The target is an HPt domain-containing protein from Paremcibacter congregatus, and the sequence used may be just one domain of it. The site is largely helical, with an adjoining loop and many charged side chains.

Target sequence: MSKNQHTLQQREMILRAQNFLDAESVGYGEKLAALIEQLRAALDSQDLAQAIRTTDLIQGQAGTFGWSLATEVAGWLKRLLNKQKEEGIKIQVNDLFLESFDRILTEKIKTECEAAVTLLLHIEATLKHIKEQ

The starting binder was an antibody Fv: VH: EVQLVESGGGLVQPGGSLRLSCAASGFTIIGVYIHWVRQAPGKGLEWVARIRLGSGIIRYADSVKGRFTISADTSKNTAYLQMNSLRAEDTAVYYCARKGYSSGFTSGAFDYWGQGTLVTVSS VL: DIQMTQSPSSLSASVGDRVTITCRASQDDVKVILINVAWYQQKPGKAPKLLIYWTDFLQSGVPSRFSGSGSGTDFTLTISSLQPEDFATYYCQQNDNGRSTFGQGTKVEIK

The structures and binding effects described here are plausible, but all were computed and none measured. Numbering runs sequentially along each chain, not by an antibody scheme. Binder residues are marked heavy or light, and unmarked residues are the target's.

## Variant 1: light V32Q/D96W

Light V32Q/D96W was predicted to bind far more weakly than the starting design. Light V32 had only grazed K90, whereas light D96, in CDR-L3, formed a salt bridge with K90 and a backbone hydrogen bond to D95. The variant could not be placed reliably. Trading that small acid for a bulky indole is the likelier cause, though the changes were not separated.

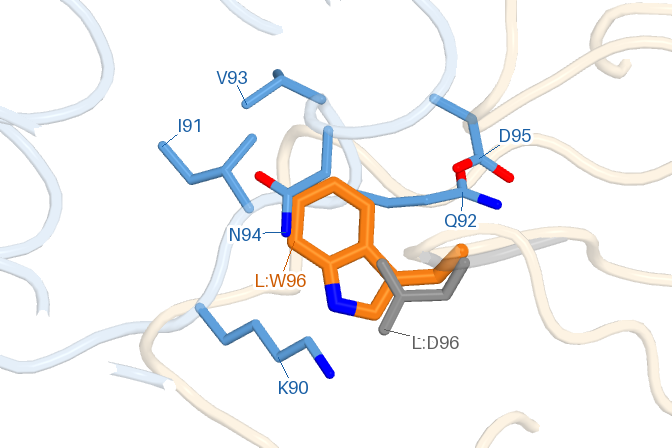
Light D96W laid onto the earlier pose, with the old side chain gray, the new one orange and target residues K90 through D95 blue. Here and below, any dashes link polar atoms that lie close in one sampled model; the text follows the consensus of the predictions, so the two can differ.

## Variant 2: heavy T106R

Heavy T106R lowered predicted affinity. This CDR-H3 threonine had rested against E99 and hydrogen-bonded to it, while its backbone bonded to H122. Arginine held no lasting contact. Its charge should suit E99, so its length was probably the difficulty.

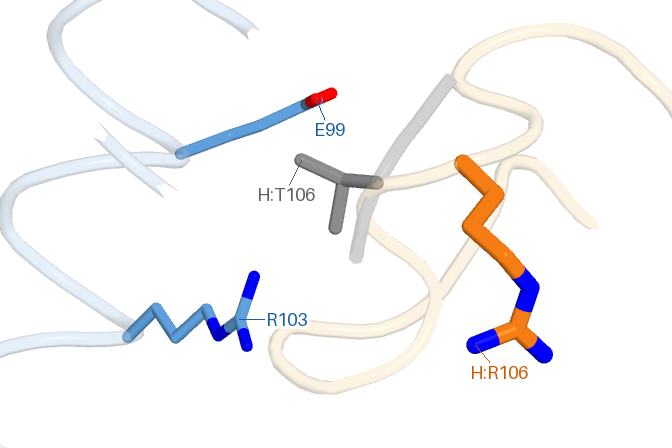
Heavy T106R with target E99 and R103.

## Variant 3: light I33Q/D56Y

Light I33Q/D56Y gave a predicted loss. In CDR-L1, light Q33 kept the isoleucine's backbone pairing with K90 and Q92 and its packing against I91. In CDR-L2, light Y56 exchanged a salt bridge with K128 for packing and hydrogen bonding with H129, and elsewhere heavy R52 gained a bridge to D102. Either the lost charge pair or a polar amide against hydrophobic I91 could be responsible.

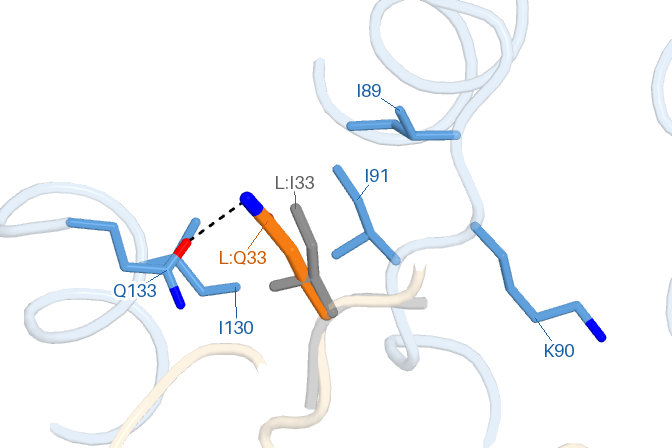
Light I33Q with target I89, K90, I91, I130 and Q133.

## Variant 4: heavy K99Q

Heavy K99Q left predicted affinity essentially unchanged and was not kept. The CDR-H3 lysine's salt bridge with E99 disappeared, and glutamine found no stable partner. Light D56 also lost its bridge to K128, while heavy F105 gained packing against R103. Apparently those charge pairs were worth little here, or the new packing compensated.

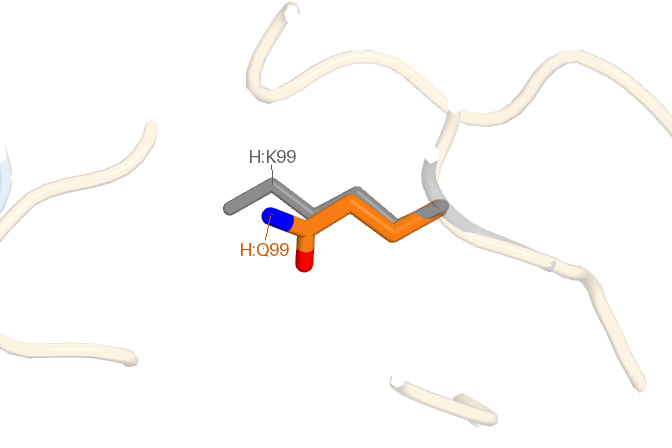
Heavy K99Q, with the old binder laid onto the new pose and no target residue near enough to draw.

## Variant 5: light V32R

Light V32R was predicted to bind about as tightly as the starting design, which remained the current lead. Arginine packed against K90, which valine had merely brushed, but brought like charges together. Heavy R52 gained a bridge to D102, while hydrogen bonds from light Q27 to K90 and from the light N97 backbone to D95 were lost. These effects may have cancelled.

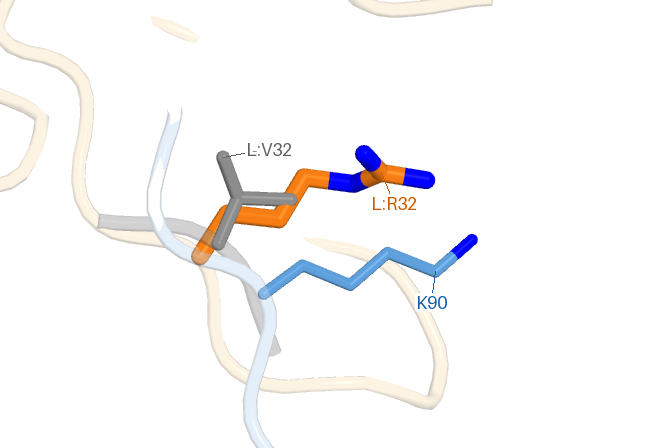
Light V32R beside target K90.

## Variant 6: heavy K99R

With heavy K99R, predicted affinity was lower. Lysine had paired with E99, whereas arginine bridged to D95 as well and packed against E99. The richer contacts do not explain the loss.

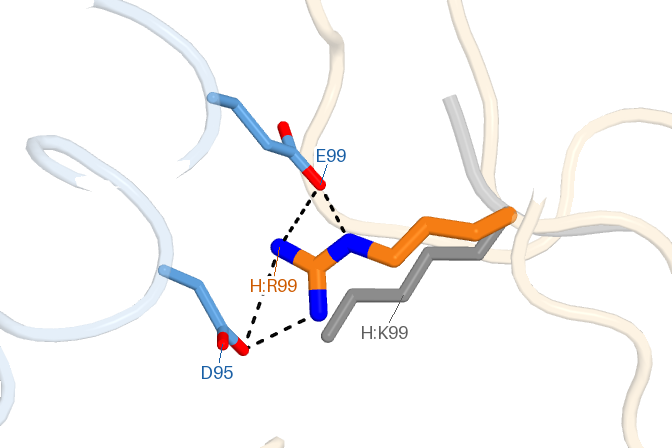
Heavy K99R with target D95 and E99, the old binder laid onto the new pose.

## Variant 7: heavy R52Y

Heavy R52Y brought a predicted gain and became the current lead. In CDR-H2, tyrosine preserved the arginine's hydrogen bond to T106, and it also lay against D102 and bonded to that residue's backbone. A fairly rigid ring tipped with a hydroxyl probably fitted this helical surface better than a flexible cation.

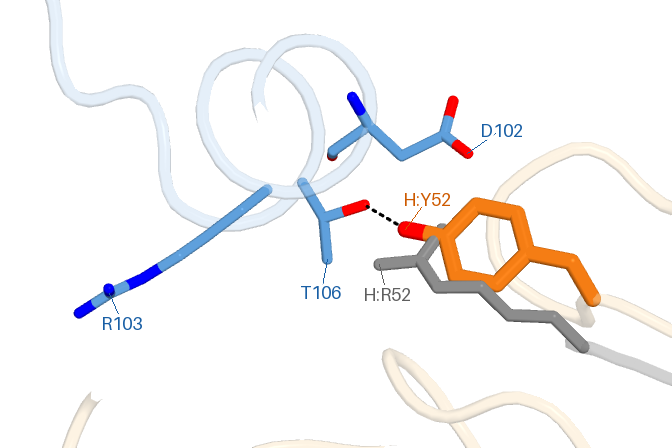
Heavy R52Y with target D102, R103 and T106.

## Variant 8: light D96A

Light D96A produced a large predicted loss. In the current lead, the aspartate bridged to K90, packed against Q92 and bonded through its backbone to D95. With alanine, no dependable pose emerged. Since alanine adds no bulk, this points to a need for the aspartate side chain itself.

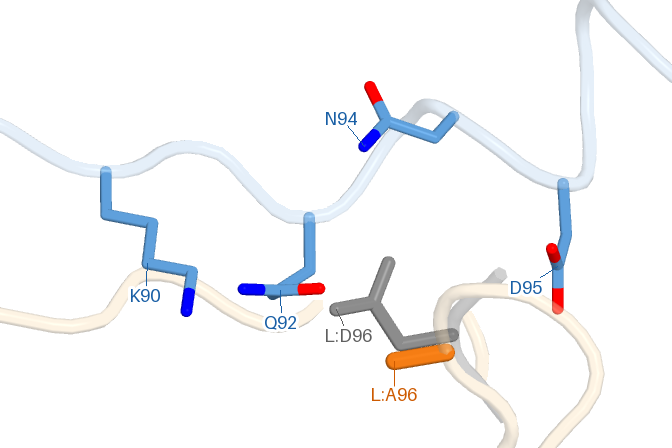
Light D96A with target K90, Q92, N94 and D95.

## Variant 9: light D96F

Light D96F was predicted to bind much more weakly. Phenylalanine kept the backbone bond to D95 and packed against K90, I91 and Q92, but gave up the salt bridge. Light V32 also lost its packing with K90, and heavy Y52 its bond to the D102 backbone. Hydrophobic contact seemingly could not stand in for a small polar acid.

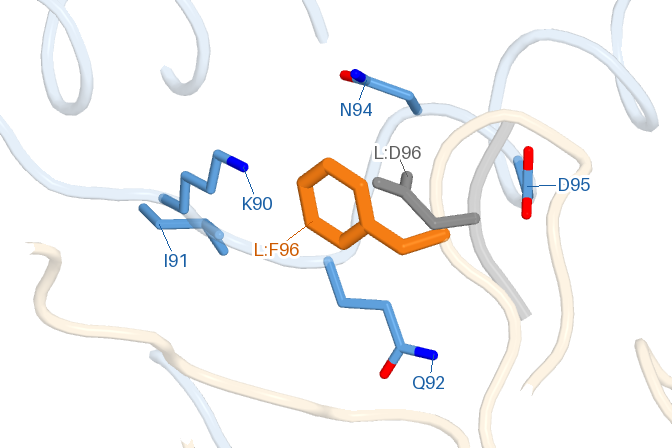
Light D96F with target K90, I91, Q92, N94 and D95.

## Variant 10: heavy I57L

Heavy I57L raised predicted affinity and joined heavy R52Y in the current lead. This CDR-H2 isoleucine had packed against E37 and R40, while leucine lay against R40 and D44. Heavy R50 gained a salt bridge with D44, and heavy Y52 traded its bond to the D102 backbone for bonds to E37 and R40. Heavy Y33 let go of E99 and D102. Moving the side chain's branch point appears to have resettled CDR-H2 along the helix bearing E37, R40 and D44.

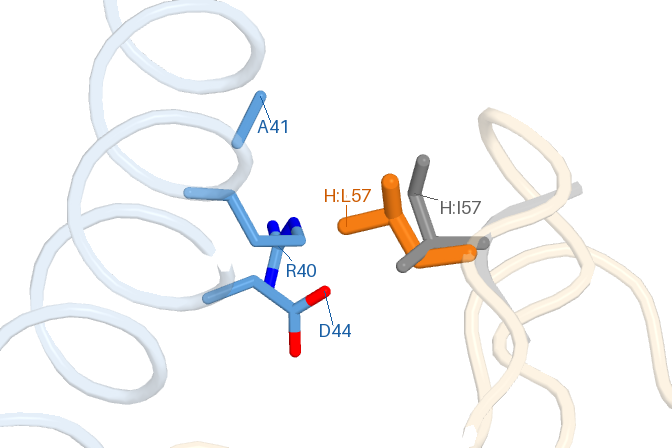
Heavy I57L with target R40, A41 and D44, the old binder laid onto the new pose.

## Variant 11: heavy K99R

Heavy K99R, now made on the new lead, gave a large predicted loss. Lysine already bridged to D95 and E99 here, and arginine did likewise while adding packing against E99. Elsewhere, heavy S55 and heavy G104 gained contacts, but heavy F105 came away from R103 and light V32 from K90. The larger guanidinium may have disturbed the surrounding fit, although the local contacts show no clear fault.

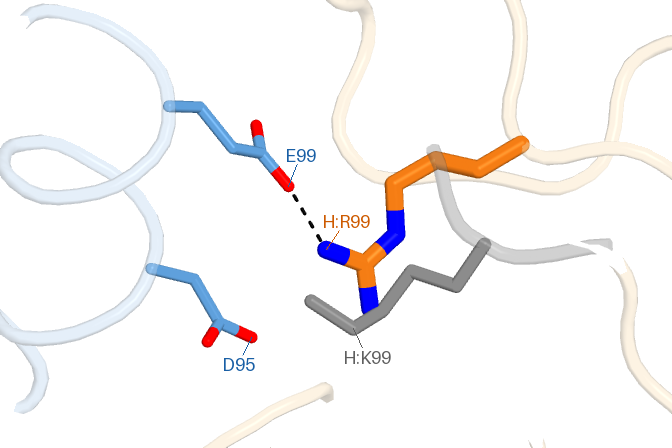
Heavy K99R with target D95 and E99.

## Variant 12: light D96R

Predicted affinity was far lower with light D96R. By this stage the aspartate packed against Q92 and N94 and bonded to the N94 backbone, lying near the like-charged D95 with no bridge to K90. Arginine might have relieved that repulsion, yet it yielded no trustworthy pose. Size and hydrogen-bonding geometry therefore probably mattered alongside charge.

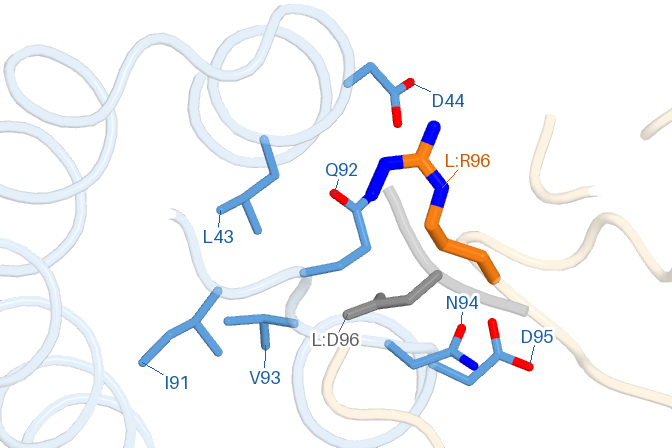
Light D96R with target L43, D44 and I91 through D95.

## Variant 13: heavy G54R/light N97D

Heavy G54R/light N97D was predicted to bind more tightly, and both changes entered the current lead. In CDR-H2, glycine had made no persistent contact, whereas arginine packed against E37, a complementary charge, though without a salt bridge. In CDR-L3, light D97 gave up the asparagine's hydrogen bond to N94 and only skimmed L43, D44 and N94.

Heavy K99 gained packing with D95, light D56 with H129, and the heavy G104 backbone bonded to R103, while heavy F105 and light D96 lost packing with R103 and Q92, respectively. Neither change was tried alone, so neither can take the credit.

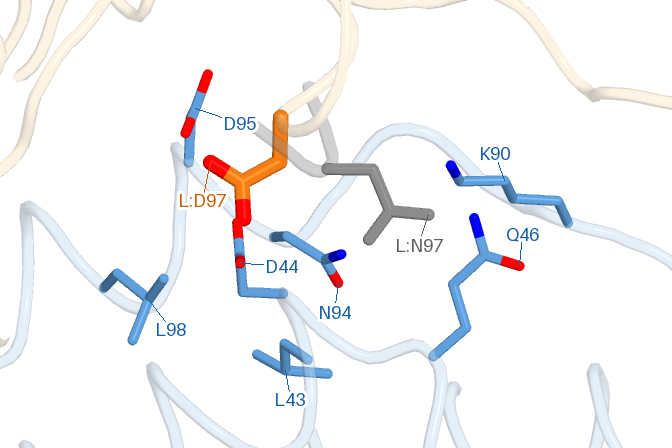
Light N97D with target residues including L43, D44, K90, N94 and D95.

## Variant 14: heavy R59N/light K31D

Heavy R59N/light K31D sharply lowered predicted affinity. Heavy R59, in CDR-H2, had held D44 through a salt bridge and a bond to its backbone, where asparagine offered only hydrogen bonding. In CDR-L1, light D31 kept the backbone pairing with K90 but lost the lysine's packing against I89. Both replacements were shorter and removed a positive charge, and either could account for the loss.

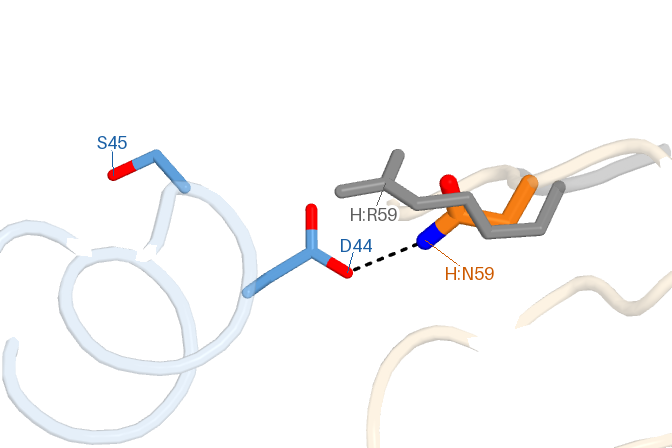
Heavy R59N with target D44 and S45.

## Variant 15: heavy Y33H

Heavy Y33H was predicted to bind far more weakly. This CDR-H1 tyrosine had only glanced off R40 and L98, and histidine made no sustained contact. Heavy F105 gained packing, but heavy Y52 lost its bond to E37, heavy K99 its packing with D95 and heavy Y101 its packing with R103. The direct contacts hardly explain so large an effect, and the tyrosine may have been supporting neighbouring loops.

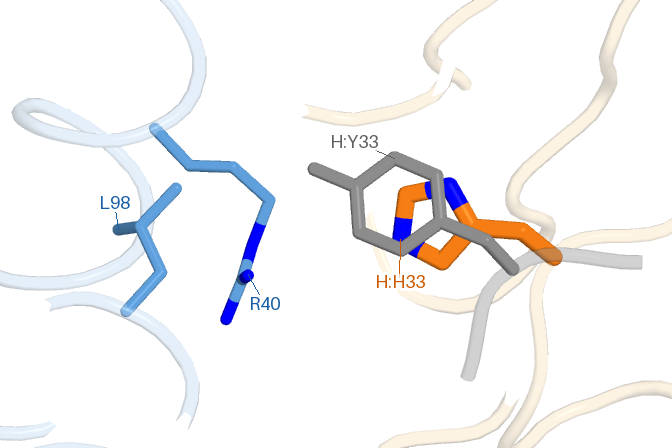
Heavy Y33H with target R40 and L98.

## The final design

The best design was variant 13, carrying heavy R52Y/G54R/I57L and light N97D. It was predicted to bind far more tightly than the starting design, with a confidently modelled interface.

Final sequence: VH: EVQLVESGGGLVQPGGSLRLSCAASGFTIIGVYIHWVRQAPGKGLEWVARIYLRSGLIRYADSVKGRFTISADTSKNTAYLQMNSLRAEDTAVYYCARKGYSSGFTSGAFDYWGQGTLVTVSS VL: DIQMTQSPSSLSASVGDRVTITCRASQDDVKVILINVAWYQQKPGKAPKLLIYWTDFLQSGVPSRFSGSGSGTDFTLTISSLQPEDFATYYCQQNDDGRSTFGQGTKVEIK

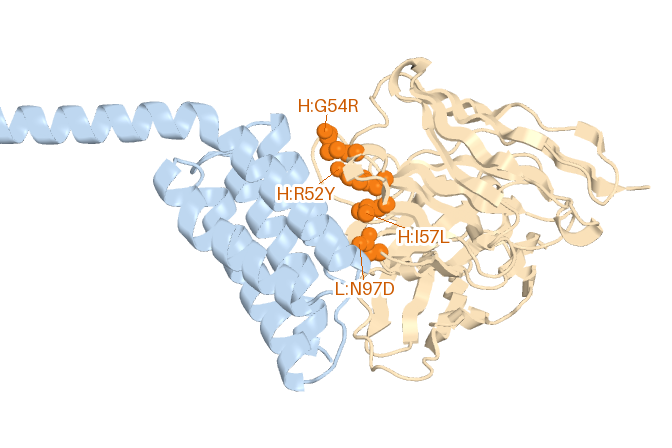
The final complex, with the target pale blue, the binder pale orange and side chains that differ from the start as orange spheres.

## What this target wants

The predictions favor a CDR-H2 that combines packing with polar contacts along E37, R40 and D44. That means tyrosine at heavy 52, leucine at heavy 57, and arginines at heavy 50 and 59 to pair with D44. Arginine at heavy 54 and aspartate at light 97 are supported only as a pair.

At the target's loop, the models favor backbone pairing of light K31 with K90 and of light I33 with K90 and Q92, with aliphatic side chains covering I89, I91 and I130. Light 96 is best left as aspartate, since alanine, phenylalanine and arginine each gave large predicted losses. Nearby, aromatic light W54 and light F57 cover the helical surface around T126.

Near D95 and E99, the predictions favor a compact threonine at heavy 106 and lysine at heavy 99, where glutamine was tolerated in the starting design. They argue against arginine at either position despite the acidic partners, against histidine in place of heavy Y33, and against the combinations light I33Q/D56Y and heavy R59N/light K31D.